Client: What is the target?

Consultant: It is 2-amino-4-hydroxy-6-hydroxymethyldihydropteridine pyrophosphokinase from Nitrosomonadales, an enzyme of folate synthesis.

Client: My binder is a nanobody, numbered sequentially along its chain. Where does it sit?

Target sequence: MHKIFIGLGSNLKNPQQKIKSAIQLIQEIDTVNLISQSSLYETPPIGFIDQPHFINAVIEISSPINFSDLLVNLLRVEEDFGRIRMQKNGPRTLDLDILLFDDLVLNSQTLTIPHPRMHERLFVLIPLLEISPLLSMPNHGSISTLIANLPTQDIKRIDS

Starting nanobody: QVQLVESGGGSVQAGGSLRLSCAASGYTEDIYVIAWFRQAPGKGDERVAVISTKKGETNYADSVKGRFTISQDNAKNTVYLQMNSLKPEDTALYYCASINIRYGTRFRVNWGQGTQVTVSS

Consultant: Mostly against the target's C-terminal region. CDR3 covers a hydrophobic patch on helices, including the target's Leu122, Ile126 and Ile147, and runs beside the loop from Pro151 to Ser160. CDR2 meets the target's Pro133 and Leu134. Every structure and every shift in binding here is computed, with no measurement to confirm it.

Client: What happens with S52A and G104T together?

Consultant: Predicted binding is weaker. In CDR2, Ala52 rests against the target's Pro133 and Leu134, as serine does. In CDR3, Thr104 keeps glycine's backbone hydrogen bond to the target's Arg157. The contacts leave the loss unexplained, and either change could be responsible. The starting design remains the running best.

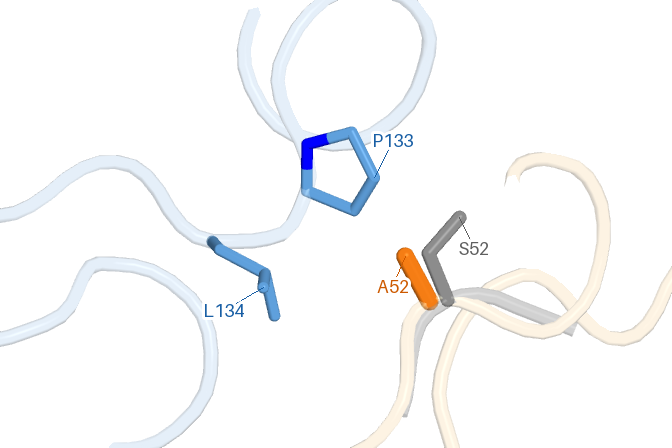
S52A beside the target's Pro133 and Leu134, with the old side chain gray, the new one orange and target residues blue. Here and below, any dashes link polar atoms that lie close in one sampled model; a bond that most other predictions lack is treated as absent in the text.

Client: And S52I alone?

Consultant: The modelled interface deteriorates sharply, and the change is dropped. Ser52 lies against the target's Pro133 and Leu134, but the isoleucine variant cannot be placed reliably. A bulky, branched side chain may simply not fit there.

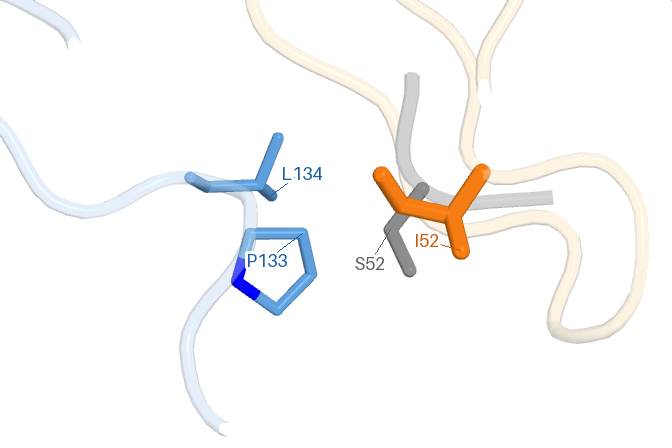
S52I with the target's Pro133 and Leu134.

Client: What about F107L, in CDR3?

Consultant: It is predicted to weaken binding, so phenylalanine stays. Phe107 covers the target's Leu122, Ile126, Ile147 and Ile155, and forms a backbone hydrogen bond with Ile155. With leucine, the binder's position becomes uncertain. I infer that this patch needs the breadth of a ring as well as hydrophobicity.

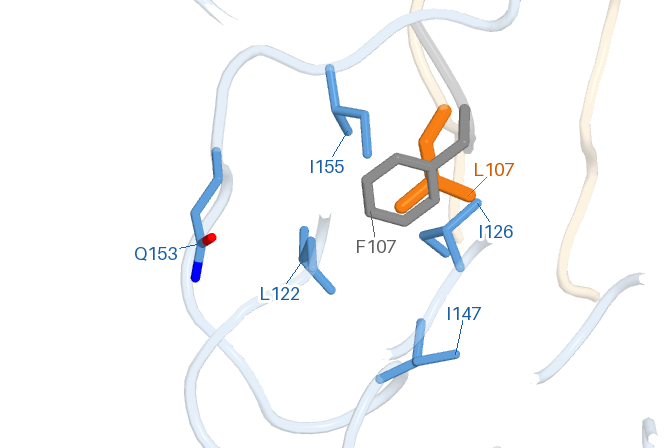
F107L among the target's Leu122, Ile126, Ile147 and Ile155.

Client: How does E57I fare, in CDR2?

Consultant: This variant is less likely to bind, by the model, and is set aside. Both glutamate and isoleucine touch the target's Leu134, so the contacts offer no explanation. Despite that hydrophobic neighbor, the position may be exposed enough to prefer a polar or acidic group.

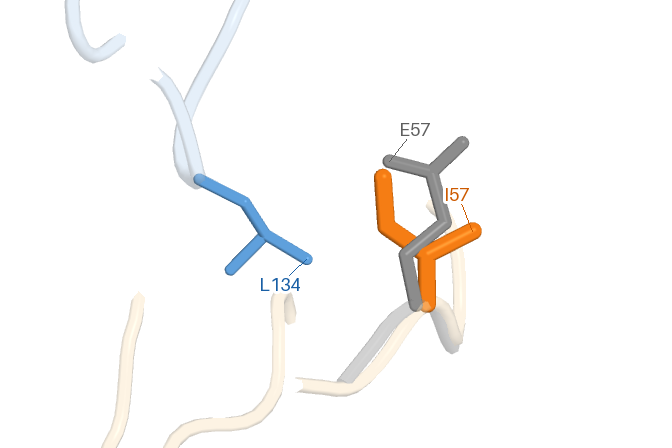
E57I next to the target's Leu134.

Client: What does T105E do, in CDR3?

Consultant: The modelled interface improves, making this the running best. Threonine and glutamate alike only graze the target's Ile155, Lys156 and Arg157, so no new contact accounts for it. Longer-range attraction between the new negative charge and those basic residues is a plausible reason.

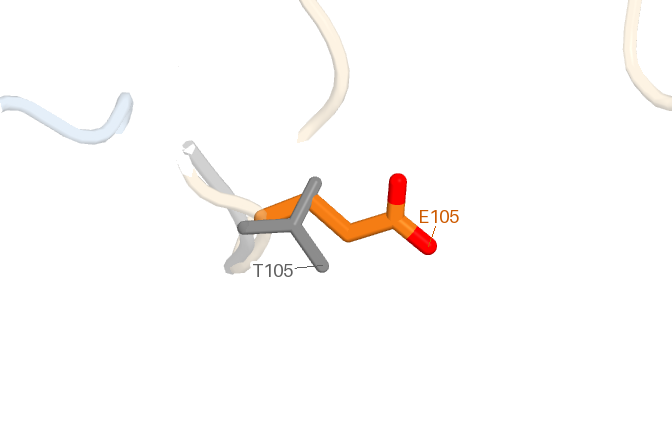
T105E, with no target residue close enough to be drawn.

Client: With Glu105 in place, what about K55L?

Consultant: Predicted binding is much weaker, and lysine is retained. In CDR2, Lys55 donates a hydrogen bond to the backbone of the target's Ile131 and leans on Pro133. Leucine keeps only the proline contact. Nonpolar contact appears to be a poor substitute for a long side chain with a positively charged tip.

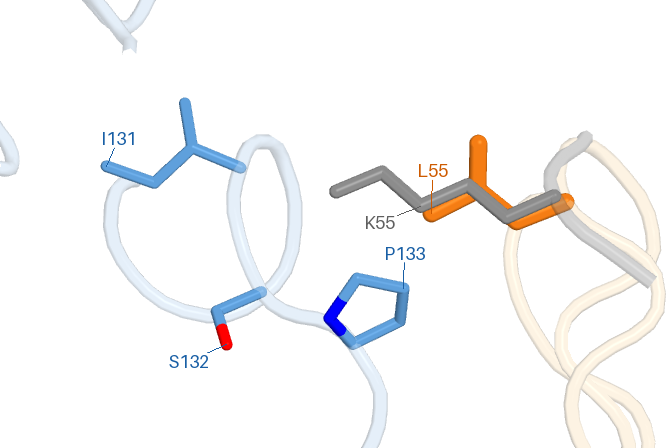
K55L near the target's Ile131, Ser132 and Pro133.

Client: And F107Y?

Consultant: That is predicted to stabilize the complex, and it joins Glu105 in the running best. Tyrosine keeps the ring against the target's Leu122, Ile126 and Ile147, also meets Thr152 and Ile155, and hydrogen-bonds to the backbone of Gln153. Phenylalanine's backbone bond to Ile155 is not seen in this model. Elsewhere, the binder's Arg106 gains contact with the target's Thr152, while its Val33 leaves Leu129. The added hydroxyl probably helps by tying the ring to the loop bordering the patch.

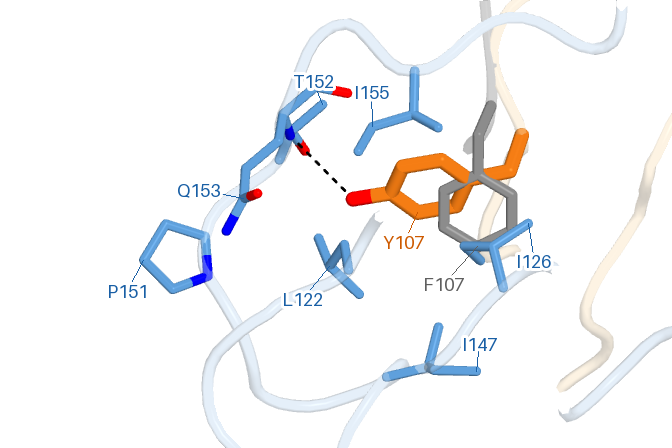
F107Y with the target's Leu122, Ile126, Ile147, Thr152, Gln153 and Ile155.

Client: What comes of Y103P with R106P, both in CDR3?

Consultant: Predicted binding is essentially unchanged, so neither is adopted. Tyr103 touches the target's Ile158 and Asp159, whereas proline touches Arg157 and Asp159. Arg106 lies against the target's Thr152 and Asp154, whereas proline only brushes Asp154 through Lys156. The binder's Tyr32 also gains a hydrogen bond to the target's Arg157. Gains and losses may cancel, or these side chains may matter little.

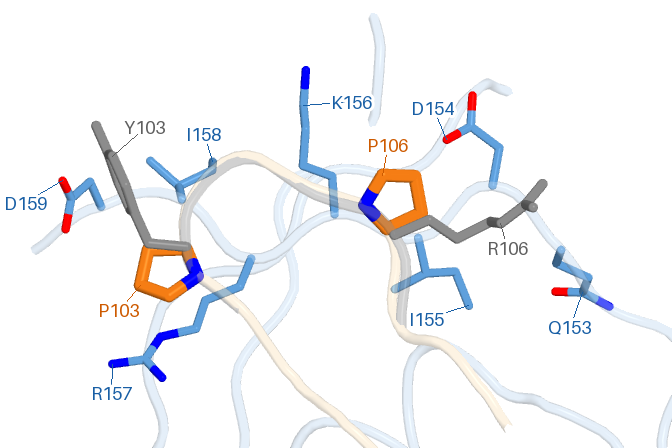
Y103P and R106P along the target's loop from Gln153 to Asp159.

Client: And E57L with R106D?

Consultant: The pair is predicted to destabilize the complex and is not kept. Leu57 preserves the contact with the target's Leu134. Asp106 gives up arginine's contacts and puts a negative charge near the target's Asp154. Elsewhere, the binder's Val33 trades the target's Pro133 for Leu129, its Arg47 loses a hydrogen bond to Ser144, and its Ile101 leaves Glu130. Charge repulsion is a reasonable suspect, but Leu57 also resembles the unfavorable Ile57, so the blame cannot be assigned.

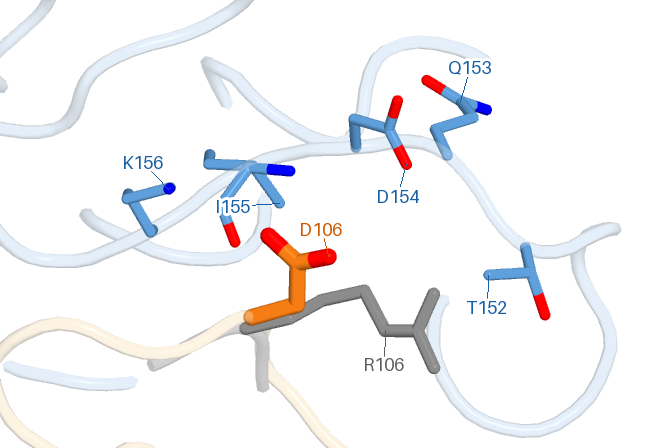
R106D near the target's Thr152, Asp154 and Lys156.

Client: What is the effect of Y107G?

Consultant: By the model, this variant is far less likely to bind, so tyrosine stays. Glycine has no side chain to cover the target's Leu122, Ile126 and Ile147 or reach the backbone of Gln153, and no dependable arrangement of the complex emerges. The ring appears to be an anchor.

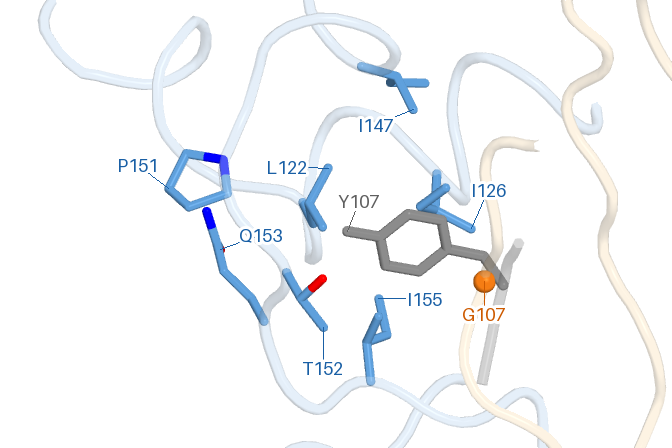
Y107G amid the target's Leu122, Ile126, Ile147, Gln153 and Ile155.

Client: How about D30S with E57D?

Consultant: Predicted binding is stronger, and both enter the running best. In CDR1, neither Asp30 nor Ser30 has a lasting contact with the target. Asp57 touches the target's Leu134 just as glutamate does, keeping the charge on a shorter side chain. The contacts do not explain the gain, and neither change can be credited alone.

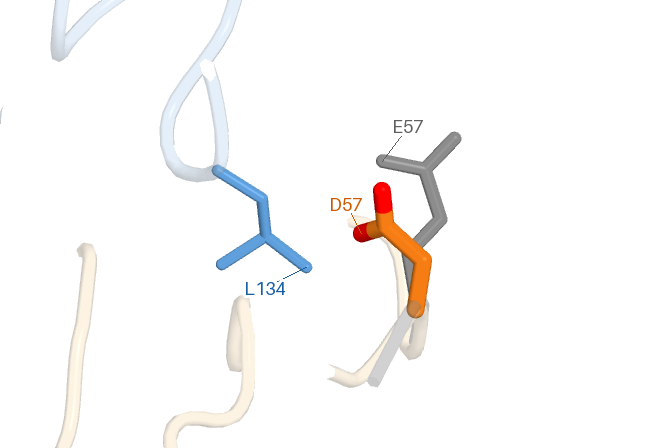
E57D beside the target's Leu134.

Client: What does K55R do?

Consultant: The modelled interface holds about steady, and lysine stays. Arginine loses the hydrogen bond to the backbone of the target's Ile131 and rests on Pro133 instead. Leucine lacks that bond too, yet fares far worse. This suggests that a long, positively charged side chain matters more than the particular bond.

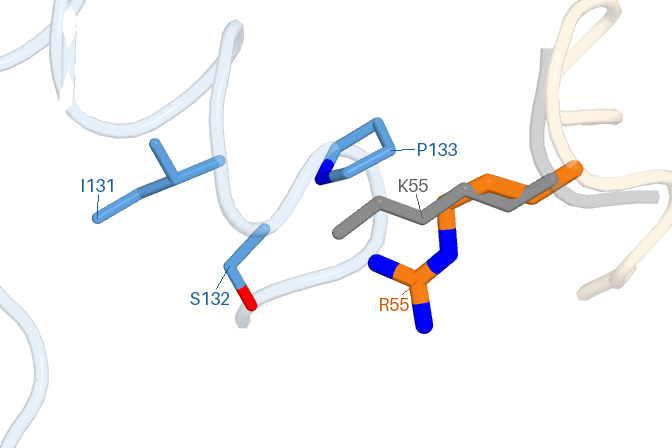
K55R near the target's Ile131, Ser132 and Pro133.

Client: And V109P, late in CDR3?

Consultant: It is predicted to weaken binding, so valine is kept. Val109 sits against the target's Ala148, while proline leaves it and only skims Thr152. The binder's Tyr107 loses its Gln153 hydrogen bond and its Thr152 contact. The binder's Arg106 also leaves Thr152, gaining a salt bridge to the target's Asp154 and contact with Lys156. Proline's constrained backbone may shift CDR3 at a cost the salt bridge cannot repay.

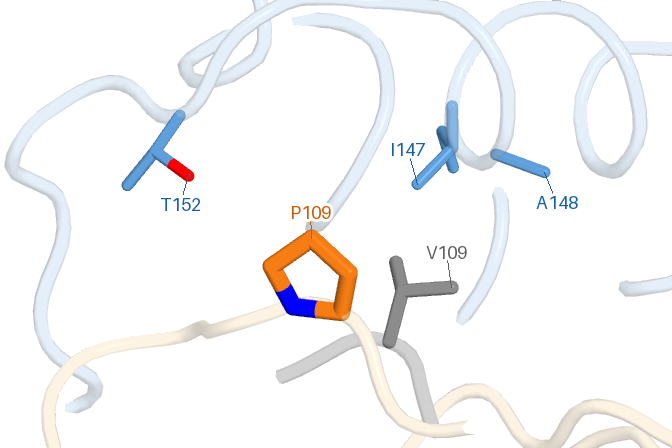
V109P with the target's Ile147, Ala148 and Thr152.

Client: What happens with Y107I?

Consultant: The modelled interface deteriorates greatly, and the change is discarded. Isoleucine still touches the target's Ile126 and Ile155 and keeps the backbone bond to Ile155 that Tyr107 makes in the running best. However, it loses Leu122, Thr152 and Gln153, including the hydrogen bond. The binder's Glu105 loses a backbone bond to the target's Arg157, and its Arg106 leaves Thr152 and Asp154. A shorter side chain apparently cannot span the patch, and its neighbors loosen too.

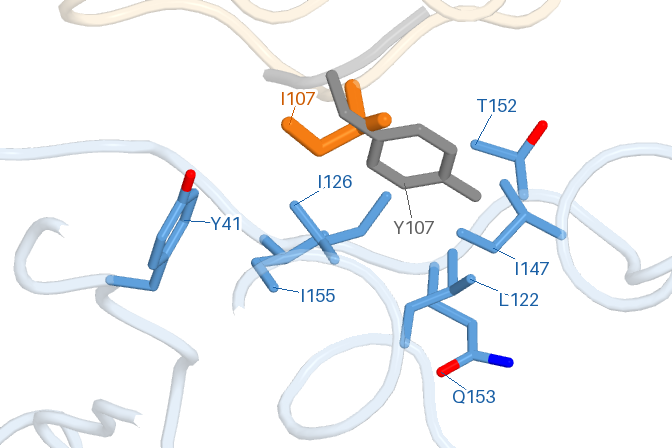
Y107I among the target's Leu122, Ile126, Thr152, Gln153 and Ile155.

Client: What about N100W with R106P, both in CDR3?

Consultant: Predicted binding is about the same, so the running best stands. Neither Asn100 nor Trp100 engages the target consistently, so the large ring adds no steady contact. Pro106 exchanges arginine's contacts with the target's Thr152 and Asp154 for glancing ones, and the binder's Glu105 loses its backbone bond to Arg157. Arginine again looks dispensable here, though the partner change could mask a cost.

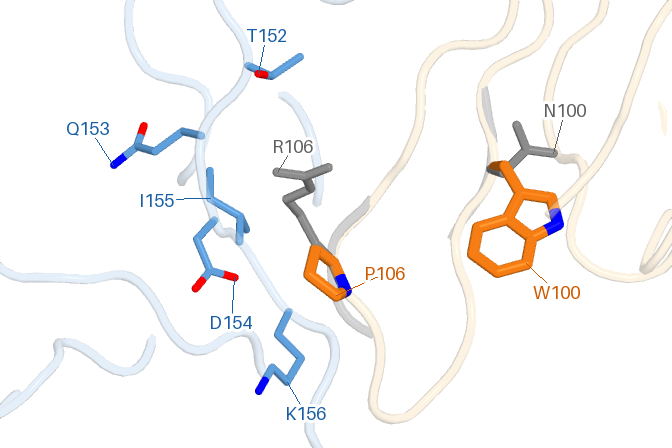
N100W and R106P, with the target's Thr152 through Lys156.

Client: And Y107P?

Consultant: That is predicted to destabilize the complex severely, and it is not adopted. Proline retains only contact with the target's Ile126 and Ile155. It lacks both tyrosine's hydroxyl and a backbone NH, and the hydrogen bonds to Gln153 and Ile155 disappear. The binder's Glu105 loses its Arg157 bond, and its Arg106 leaves Asp154. The binder's Arg47 gains a hydrogen bond to the target's Thr145, and its Val109 meets Ile147, but these seem unable to replace the aromatic anchor.

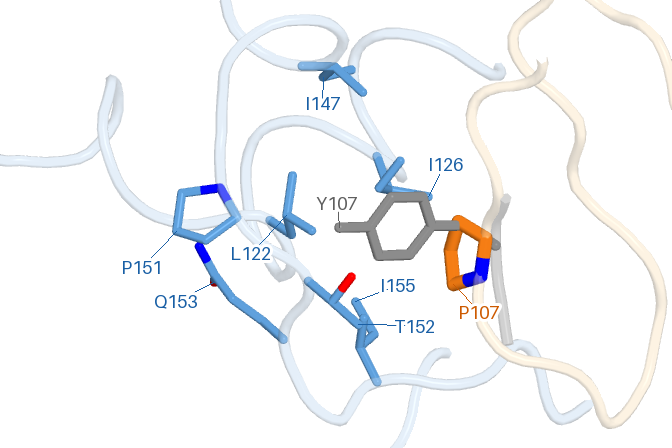
Y107P with the target's Leu122, Ile126, Gln153 and Ile155.

Client: Which design is best overall?

Consultant: The one carrying D30S, E57D, T105E and F107Y. Its predicted binding is much stronger than the starting design's, and its interface is modelled with confidence.

Final nanobody: QVQLVESGGGSVQAGGSLRLSCAASGYTESIYVIAWFRQAPGKGDERVAVISTKKGDTNYADSVKGRFTISQDNAKNTVYLQMNSLKPEDTALYYCASINIRYGERYRVNWGQGTQVTVSS

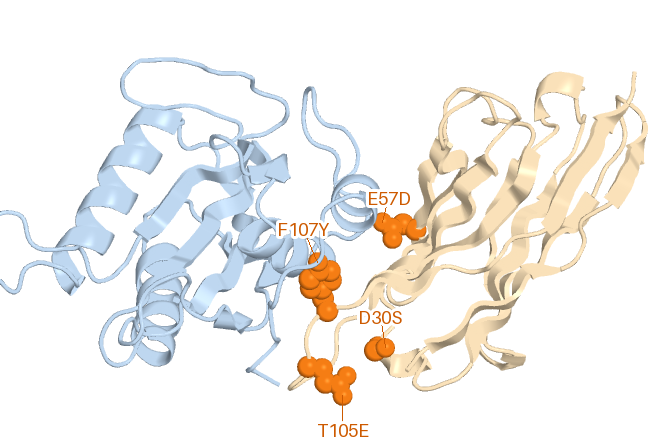
The whole final complex, with the target pale blue, the binder pale orange and side chains that differ from the start as orange spheres.

Client: So what does this target want from a binder?

Consultant: Above all, the predictions favor an aromatic ring at binder position 107, preferably tyrosine, covering the target's Leu122, Ile126 and Ile155 while bonding to the backbone of Gln153. Around it, the binder's Ile99 and Ile101 supply hydrophobic contact, though neither is varied, and Val109 meets the target's Ala148. The backbone of binder residues 104 to 107 pairs with the target's Ile155 and Arg157, and glutamate is preferred to threonine at 105.

In CDR2, the predictions favor a small serine at 52, lysine or arginine at 55, and an acidic residue at 57. Binder positions 100, 103 and 106 look more tolerant, although that evidence comes only from paired changes.

They disfavor nonaromatic residues at 107, proline at 109, bulk at 52, and aliphatic replacements at 55 or 57. A negative charge at 106, beside the target's Asp154, is also suspect.